# Minibinder design against an Algoriphagus lipoprotein

The target is a lipoprotein from Algoriphagus, or possibly one domain of it.

Target sequence: MKINYLVAFATMLVFSFSCQEKENPIQACGVENPVANLTWLNERVEELESTEFGRNYSYISEVLYQGQTLFMEGNCCPNCNSVFTYYDCQGNLFEDEIASTEVTENKLIWKSESSLCTVGE

Starting binder sequence: LIEYFKNLGIDVDNLYYPNKKIPIKGIKKIEVKQEGKYLTVTFTREDGQIYILIVKDGEVRQLFDFPQQ

This is the structural model for those sequences.
């Protein structure tokens, strides 16, 4: 009979009301929550949600490249080659060659609720 | 083979994703799954390479490929 964590749970409650850090919505391209508020991105996410493969393995991150916000669509498909597709704020393919070492501030903004990916936790 | 893809609404000579041509040749095995308006097409080439296409209205919307060991 081992209930050893009541003290730890009470300690967390003390911090939760005063100033628990709530993650602010991601702001990109002049909007909060771009998956919800950029129409083209919302539509792409709905498309990715429409197949088992997209639900299981697709994801979208917000990244910074040479001072420009881009959306990076990737996948966690097992044994697949990894291919990234980049979109600008207007939803156009970003066709310039991207050196992966110059992509920074990678932040997951979408994966399906049923995703098998572990990115973003 | 070309006619099989045509019956699915897919023009094998004009398949790109996003800007790279998809190599449809030497196909040993094809599997197709439909989910609403989307087709998930899995094909295995004779060299063992596997591709998965997600297609809507004859256009490739996603591509996955597996490197062969």
């Amino acid at each position: 009979m081992k209930i050893n964590y009541l003290v730890a749970f009470a300690t967390m409650l003390v911090f939760s009301f005063s100033c628990q850090e709530k993650e602010n919505p991601i702001q990109a391209c002049g909007v909060e929550n771009p998956v919800a508020n950029l129409t083209w991105l919302n539509e792409r996410v709905e498309e990715l949600e429409s197949t088992e493969f997209g639900r299981n393995y697709s994801y979208i991150s917000e990244v910074l490249y040479q001072g420009q916000t881009l959306f990076m669509e990737g996948n966690c498909c097992p044994n697949c080659n990894s291919v990234f597709t980049y979109y600008d704020c207007q939803g156009n393919l970003f066709e310039d060659e991207i050196a992966s070492t110059e992509v920074t501030e990678n932040k997951l903004i979408w994966k399906s609720e049923s995703s098998l990916c572990t990115v973003g936790e | 083979l070309i006619e099989y893809f045509k019956n699915l609404g897919i023009d094998v000579d004009n398949l790109y994703y996003p800007n790279k041509k998809i190599p449809i040749k030497g196909i040993k095995k094809i599997e197709v799954k439909q989910e609403g308006k989307y087709l998930t097409v899995t094909f295995t080439r004779e060299d063992g390479q596997i591709y998965i296409l997600i297609v809507k209205d004859g256009e490739v919307r996603q591509l996955f490929d597996f490197p062969q060991q």

All structures here are predicted, and every change in binding is a computer model's assessment of them rather than a measurement.

## Step 1: E35A, R61H, F66L

In the starting binder, E35 touches target T51, hydrogen bonds to the E52 backbone and forms a salt bridge with R55. Binder R61 pairs with target E47 and makes a backbone hydrogen bond to R44, while binder F66 rests against target C77, N79 and C80.

This variant's predicted binding falls far below that of the starting design, which remains the running best. It cannot be placed reliably on the target. Losing the charges at 35 and 61 may be responsible, but the mutations are not separated here.

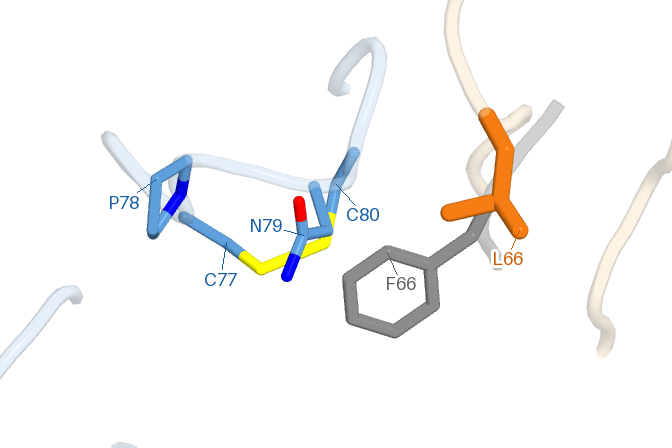
F66L beside target C77, P78, N79 and C80, with the old side chain gray, the new one orange and target residues blue. Dashes in these pictures mark polar contacts in a single prediction; the description keeps to bonds found in a majority of the models.

## Step 2: Y38F, Q62R, F64M

Binder Y38 hydrogen bonds to target E47 and lies along E47, S50 and T51. Binder Q62 touches target L48 and hydrogen bonds to S58, and binder F64 meets target F53 and N75.

The computed outcome for target engagement is a large loss, and no dependable bound structure emerges. Removing the tyrosine hydroxyl, putting a long cation in place of an amide and giving up an aromatic ring could each contribute.

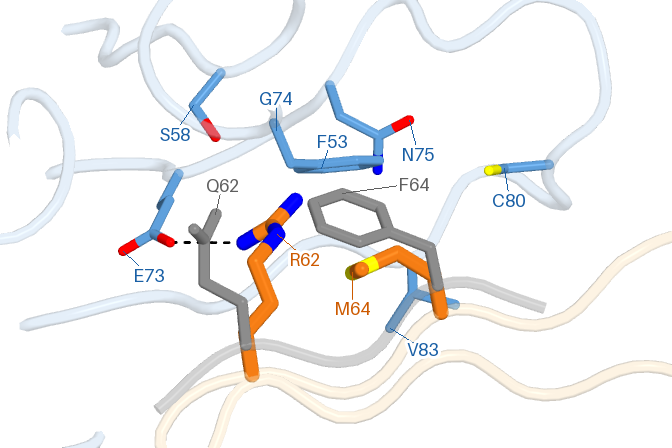
Q62R and F64M near target residues including F53, S58, E73 and N75.

## Step 3: P18N

P18, in a binder loop, leans on target L93. Were the binder to take on P18N, the expected result would be little change in binding, and the mutation is set aside. The asparagine still touches target L93 and adds a hydrogen bond to T85, which may only repay the cost of taking those polar groups out of water.

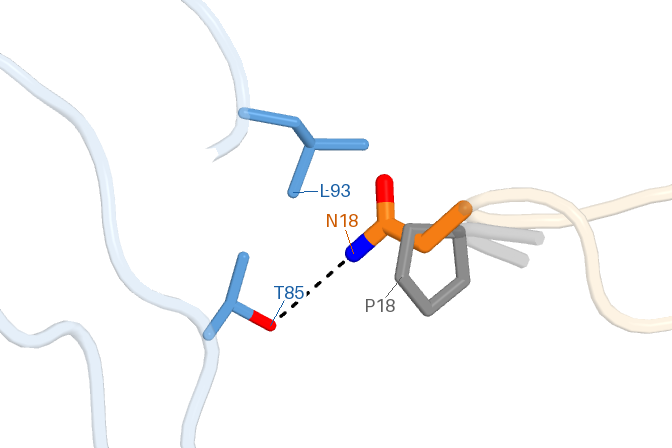
P18N with target T85 and L93.

## Step 4: E35N

E35, on the binder's first strand, engages target T51, the E52 backbone and R55. On this prediction, E35N would make binding much weaker.

The asparagine holds no lasting contact. Binder K33 also loses its salt bridge to target E52, and binder I54 and P67 come away from target T51 and C80, respectively. The acidic side chain probably helps seat the whole binder, a job the shorter, neutral amide does not take over.

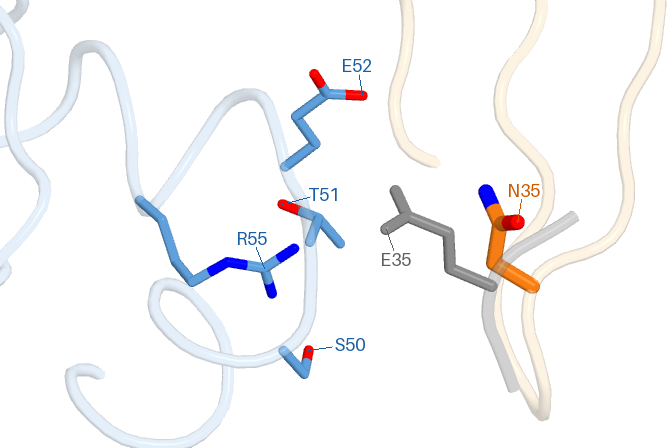
E35N with target S50, T51, E52 and R55.

## Step 5: K33R, Y38F, F66W

Binder K33 pairs with target E52, binder Y38 hydrogen bonds to target E47, and binder F66 covers the target loop at C77, N79 and C80. Carrying these mutations, the design is predicted to be a weaker binder than the running best.

The arginine preserves the salt bridge, and both new rings keep their predecessors' packing partners. The hydrogen bond to target E47 disappears, a plausible cause, although the bulk of tryptophan could also matter.

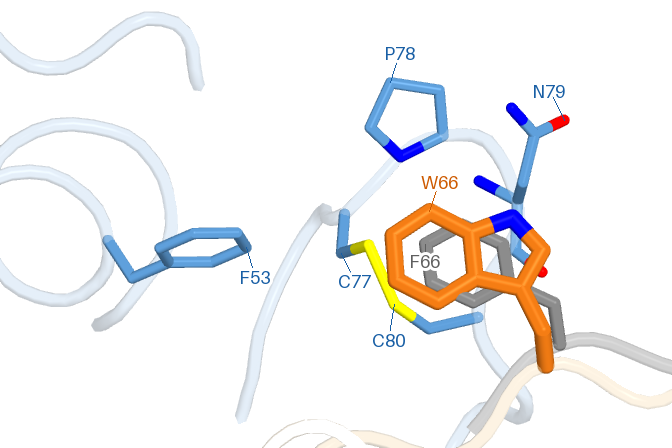
F66W with target F53 and C77 through C80.

## Step 6: I52Q

I52, on the binder's third strand, sits against target F53. In modelled binding, the I52Q variant underperforms the running best. Glutamine only grazes the ring, suggesting that this aromatic patch is better covered by a nonpolar side chain.

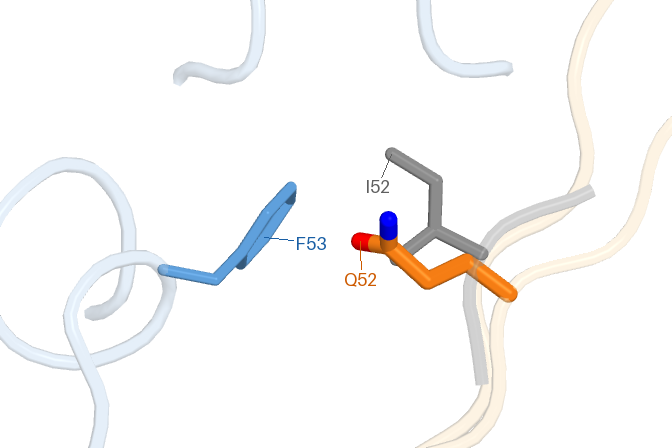
I52Q next to target F53.

## Step 7: P67H

P67, in the loop after the binder's fourth strand, touches target C80 and N81. The predicted outcome of P67H is essentially no change in engagement, so proline stays.

The histidine lies along target N79, C80 and N81, with a backbone-to-backbone hydrogen bond to N79 and further bonds to N81 and the C80 backbone. Binder F64 also reaches target C77. These added contacts do not explain the flat result.

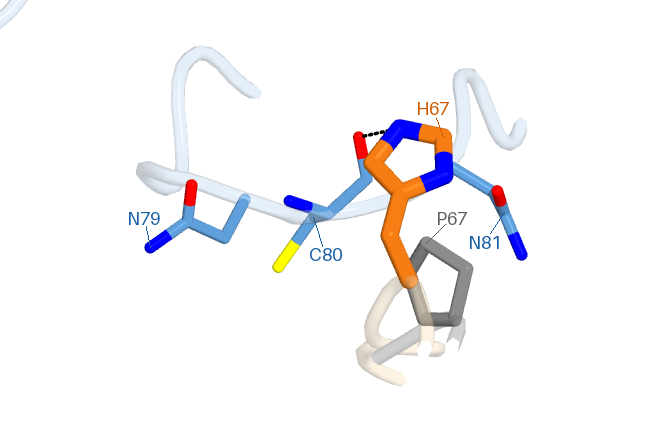
P67H with target N79, C80 and N81.

## Step 8: E35D, Y38H, F66L

Binder E35 contacts target T51, E52 and R55, binder Y38 contacts target E47, S50 and T51, and binder F66 contacts target C77, N79 and C80. Were the binder to adopt all three mutations, predicted binding would stay about level, so none is kept.

Aspartate retains target T51 and the E52 backbone bond but loses the R55 salt bridge. Histidine still hydrogen bonds to target E47 while leaving S50, and leucine leaves target C77. Packing shifts elsewhere too, with binder T40 and I54 meeting target F53. An acid at 35 and a hydrogen-bonding ring at 38 may preserve what matters most, though gains and losses could be cancelling.

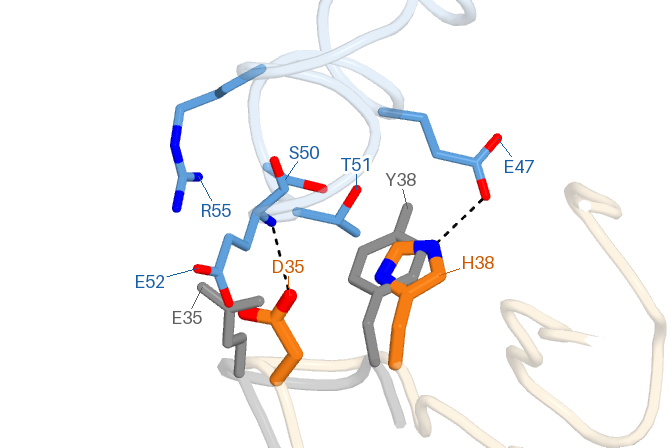
E35D and Y38H with target E47, S50, T51, E52 and R55.

## Step 9: E35K, Y38H, R61Q

Binder E35 pairs with target R55, while binder Y38 and R61 both hold target E47. On this prediction, the three mutations would make binding far weaker.

The variant's position on the target is uncertain. Lysine would bring a positive charge toward target R55, and glutamine removes the charge facing target E47. These seem likelier causes than Y38H, which is tolerated in the step 8 combination.

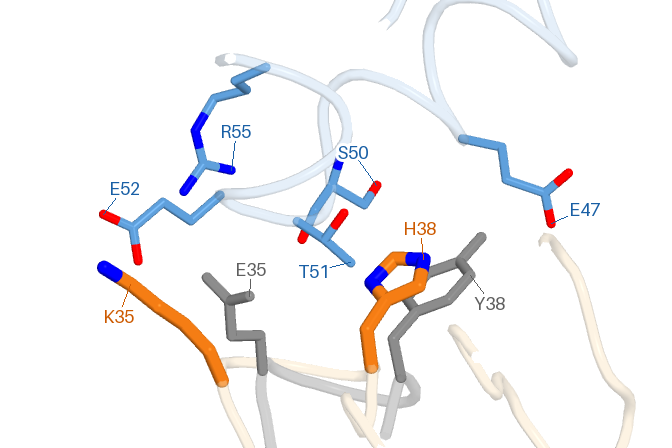
E35K and Y38H, laid onto the earlier design's pose, with target E47, S50, T51, E52 and R55.

## Step 10: P18E

Binder P18 has target L93 as its packing partner. Carrying P18E, the design is expected to bind much like the running best, which is retained.

Glutamate keeps target L93 and hydrogen bonds to T85, but binder Y17, I54 and P67 lose their respective contacts with target R44, T51 and C80. Together with step 3, this suggests that position 18 accepts polar residues with little net effect.

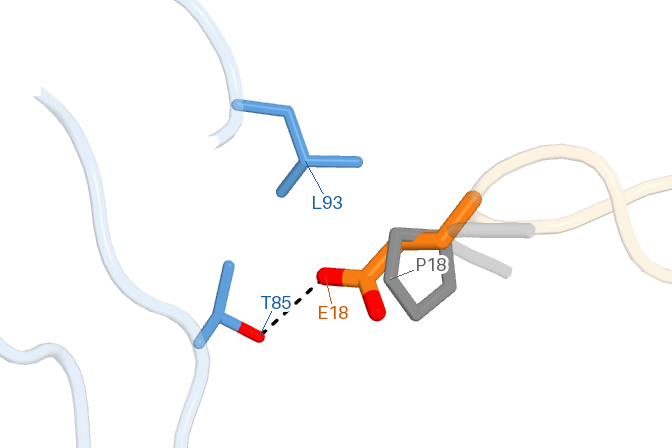
P18E with target T85 and L93.

## Step 11: I52F, D65A, F66Y

Binder I52 touches target F53, binder D65 bonds to target N81 through both backbone and side chain, and binder F66 lies on target C77, N79 and C80. The variant's computed binding trails the running best by a wide margin.

Phenylalanine still meets target F53, alanine keeps only the backbone bond to target N81, and tyrosine loses target C77. Binder Y17, P18 and I54 shed contacts, and binder E35 comes near the like-charged target E52. The lost side-chain bond may hurt, or the larger rings may shift the binder.

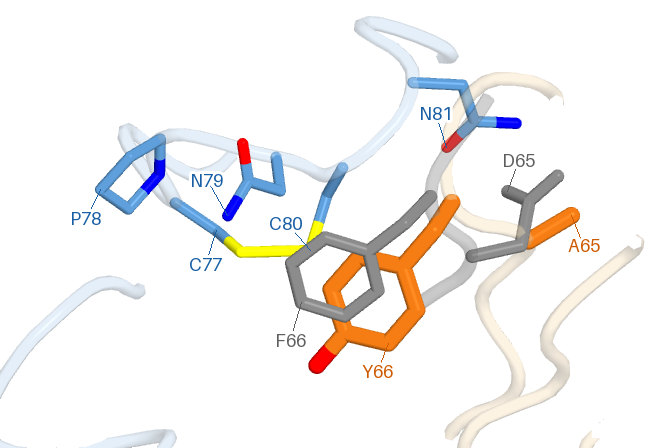
F66Y and D65A with target C77 through N81.

## Step 12: Y38H, I52Q, K56E

Binder Y38 bonds to target E47, binder I52 covers target F53, and K56, on the binder's third strand, only brushes target E47. Were the binder to take on this set, the modelled result would be a large loss of binding.

No trustworthy pose is available to inspect. I52Q is already unfavorable alone, and a new acid near target E47 could add repulsion.

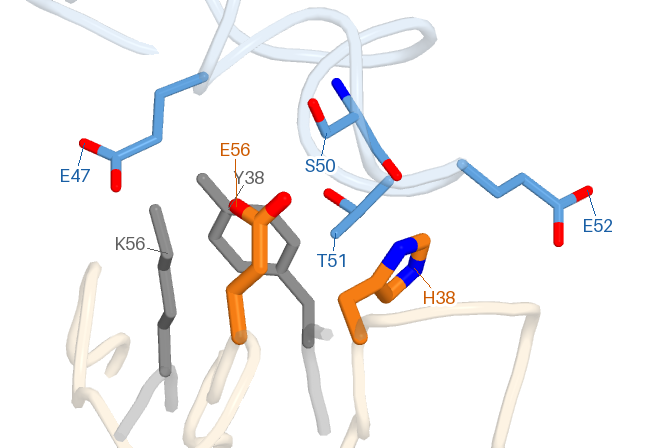
Y38H and K56E, superimposed on the earlier design's pose, with target E47, S50, T51 and E52.

## Step 13: F66I

F66, on the binder's fourth strand, presses against target C77, N79 and C80. On this prediction, F66I would make binding stronger, and the variant becomes the running best.

Isoleucine touches target N79 and C80 but not C77, and binder P67 loses target C80, so the contacts alone do not explain the gain. A compact, beta-branched residue may suit the strand and fit this loop more easily than a ring.

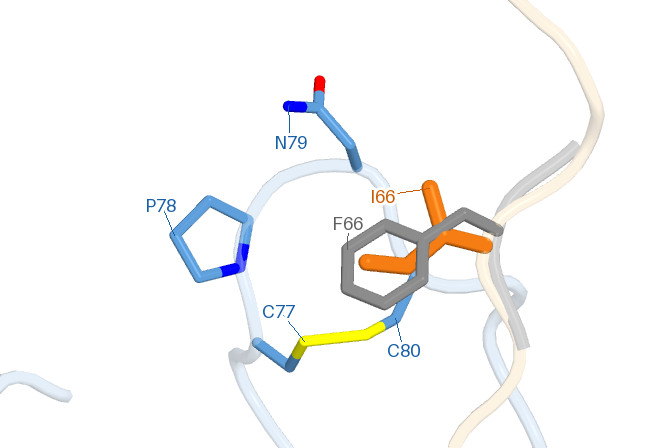
F66I with target C77, P78, N79 and C80.

## Step 14: Y38W

Y38, on the binder's second strand, lies across target E47, S50 and T51 and hydrogen bonds to E47. Carrying Y38W, the design is a weaker predicted binder than the running best.

Tryptophan covers the same residues without the hydrogen bond. Binder Y17, P18 and N19 also release target R44, L93 and E95, respectively. As in step 5, ring packing seems insufficient without a polar group placed to reach target E47.

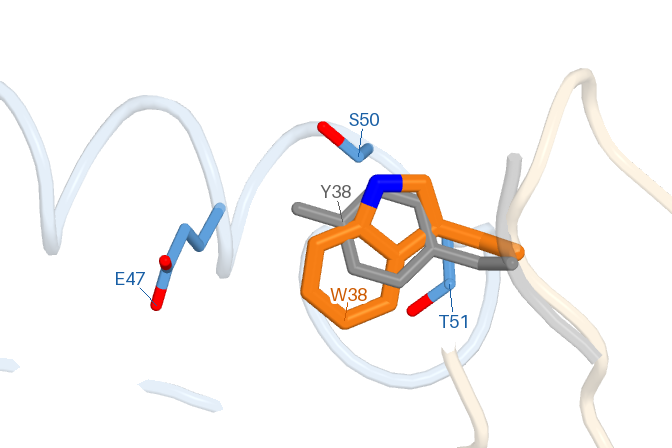
Y38W with target E47, S50 and T51.

## Step 15: P18N, T42I, D65E

Binder P18 touches target L93, T42 on the binder's second strand has no persistent partner, and binder D65 bonds to target N81. This variant outperforms the running best in predicted binding, and all three mutations are carried forward with F66I.

Asparagine adds a hydrogen bond to target T85, isoleucine reaches target F53, and glutamate preserves the hydrogen bonds to target N81. Since P18N alone is neutral in step 3, extra nonpolar cover for target F53 is an attractive explanation, but T42I and D65E are not tested separately.

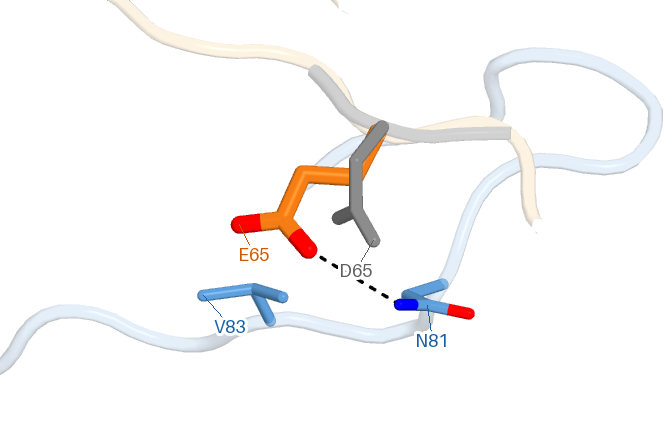
D65E with target N81 and V83.

## Step 16: Y4E

Y4, in the binder's first helix, makes no sustained contact with the target. The computed outcome of Y4E for engagement is no appreciable change, so tyrosine stays. Glutamate finds no partner on the target either, which probably explains the indifference.

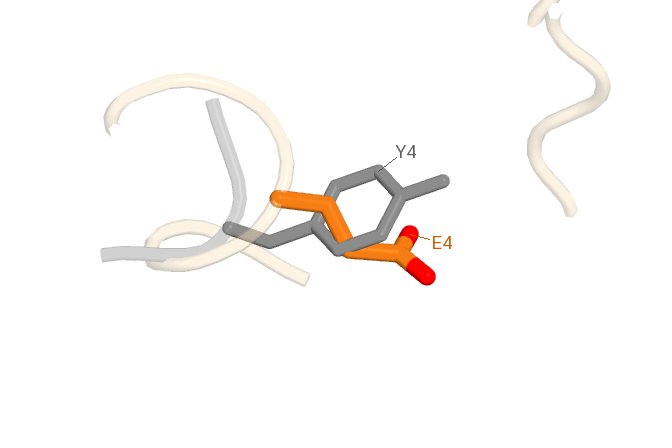
Y4E, with no target residue near enough to draw.

## Step 17: I24T, I30L

I24 lies in a binder loop and I30 on its first strand, and neither consistently touches the target. Were the binder to take on both mutations, the predicted result would be an improvement in binding, so this variant becomes the running best.

Neither new residue engages the target, leaving the gain unexplained by contacts. An effect on the binder's own fold is possible.

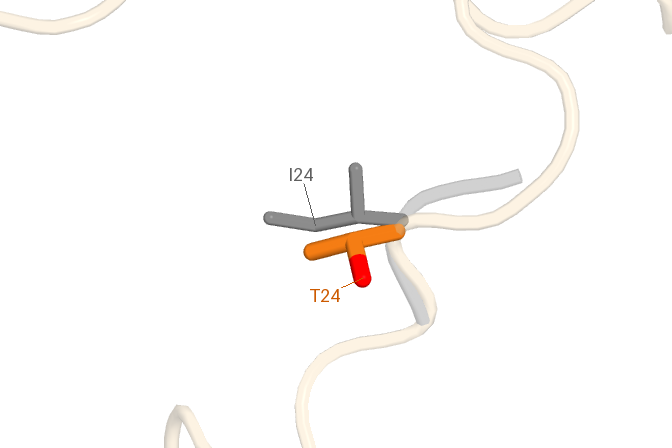
I24T, with no target residue within drawing range.

## The overall best design

The best design carries P18N, I24T, I30L, T42I, D65E and F66I, and is predicted to bind far better than the start, with a confidently modelled interface.

Final binder sequence: LIEYFKNLGIDVDNLYYNNKKIPTKGIKKLEVKQEGKYLTVIFTREDGQIYILIVKDGEVRQLFEIPQQ

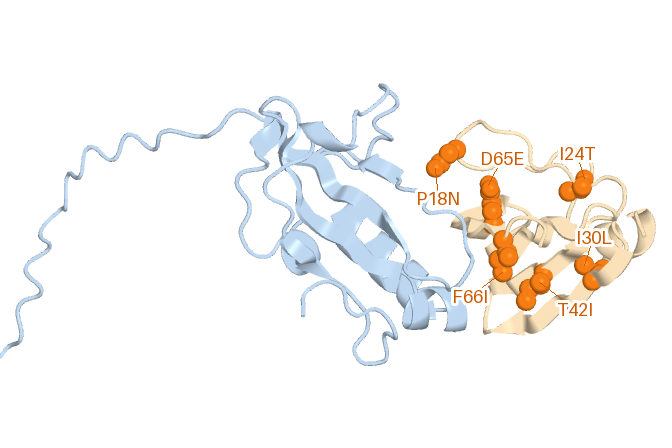
The whole final complex, with the target pale blue, the binder pale orange and side chains that differ from the start as orange spheres.

## What this target wants from a binder

Along the target's R44 to R55 stretch, the predictions favor an acid at binder position 35, facing target T51, E52 and R55, and a ring at 38 that can hydrogen bond to target E47. The best design also keeps positive charges at 33 and 61, opposite target E52 and E47, and Q62 bonded to target S58, though none of these three is varied alone.

Around target F53, they favor nonpolar cover, supplied by binder I42, I52 and F64, with the clearest evidence at 52. At the target's C77 to N81 loop, they favor isoleucine over phenylalanine at 66 and accept either aspartate or glutamate at 65, bonded to target N81.

The predictions argue against a neutral amide at 35, tryptophan at 38 and glutamine at 52. Combinations that strip the charge from 61 or 65, reverse it at 35 or 56, or enlarge the ring at 66 also fare poorly. Extra hydrogen bonds at 18 or 67 bring no predicted benefit by themselves, whereas changes away from the interface, such as I24T with I30L, can help.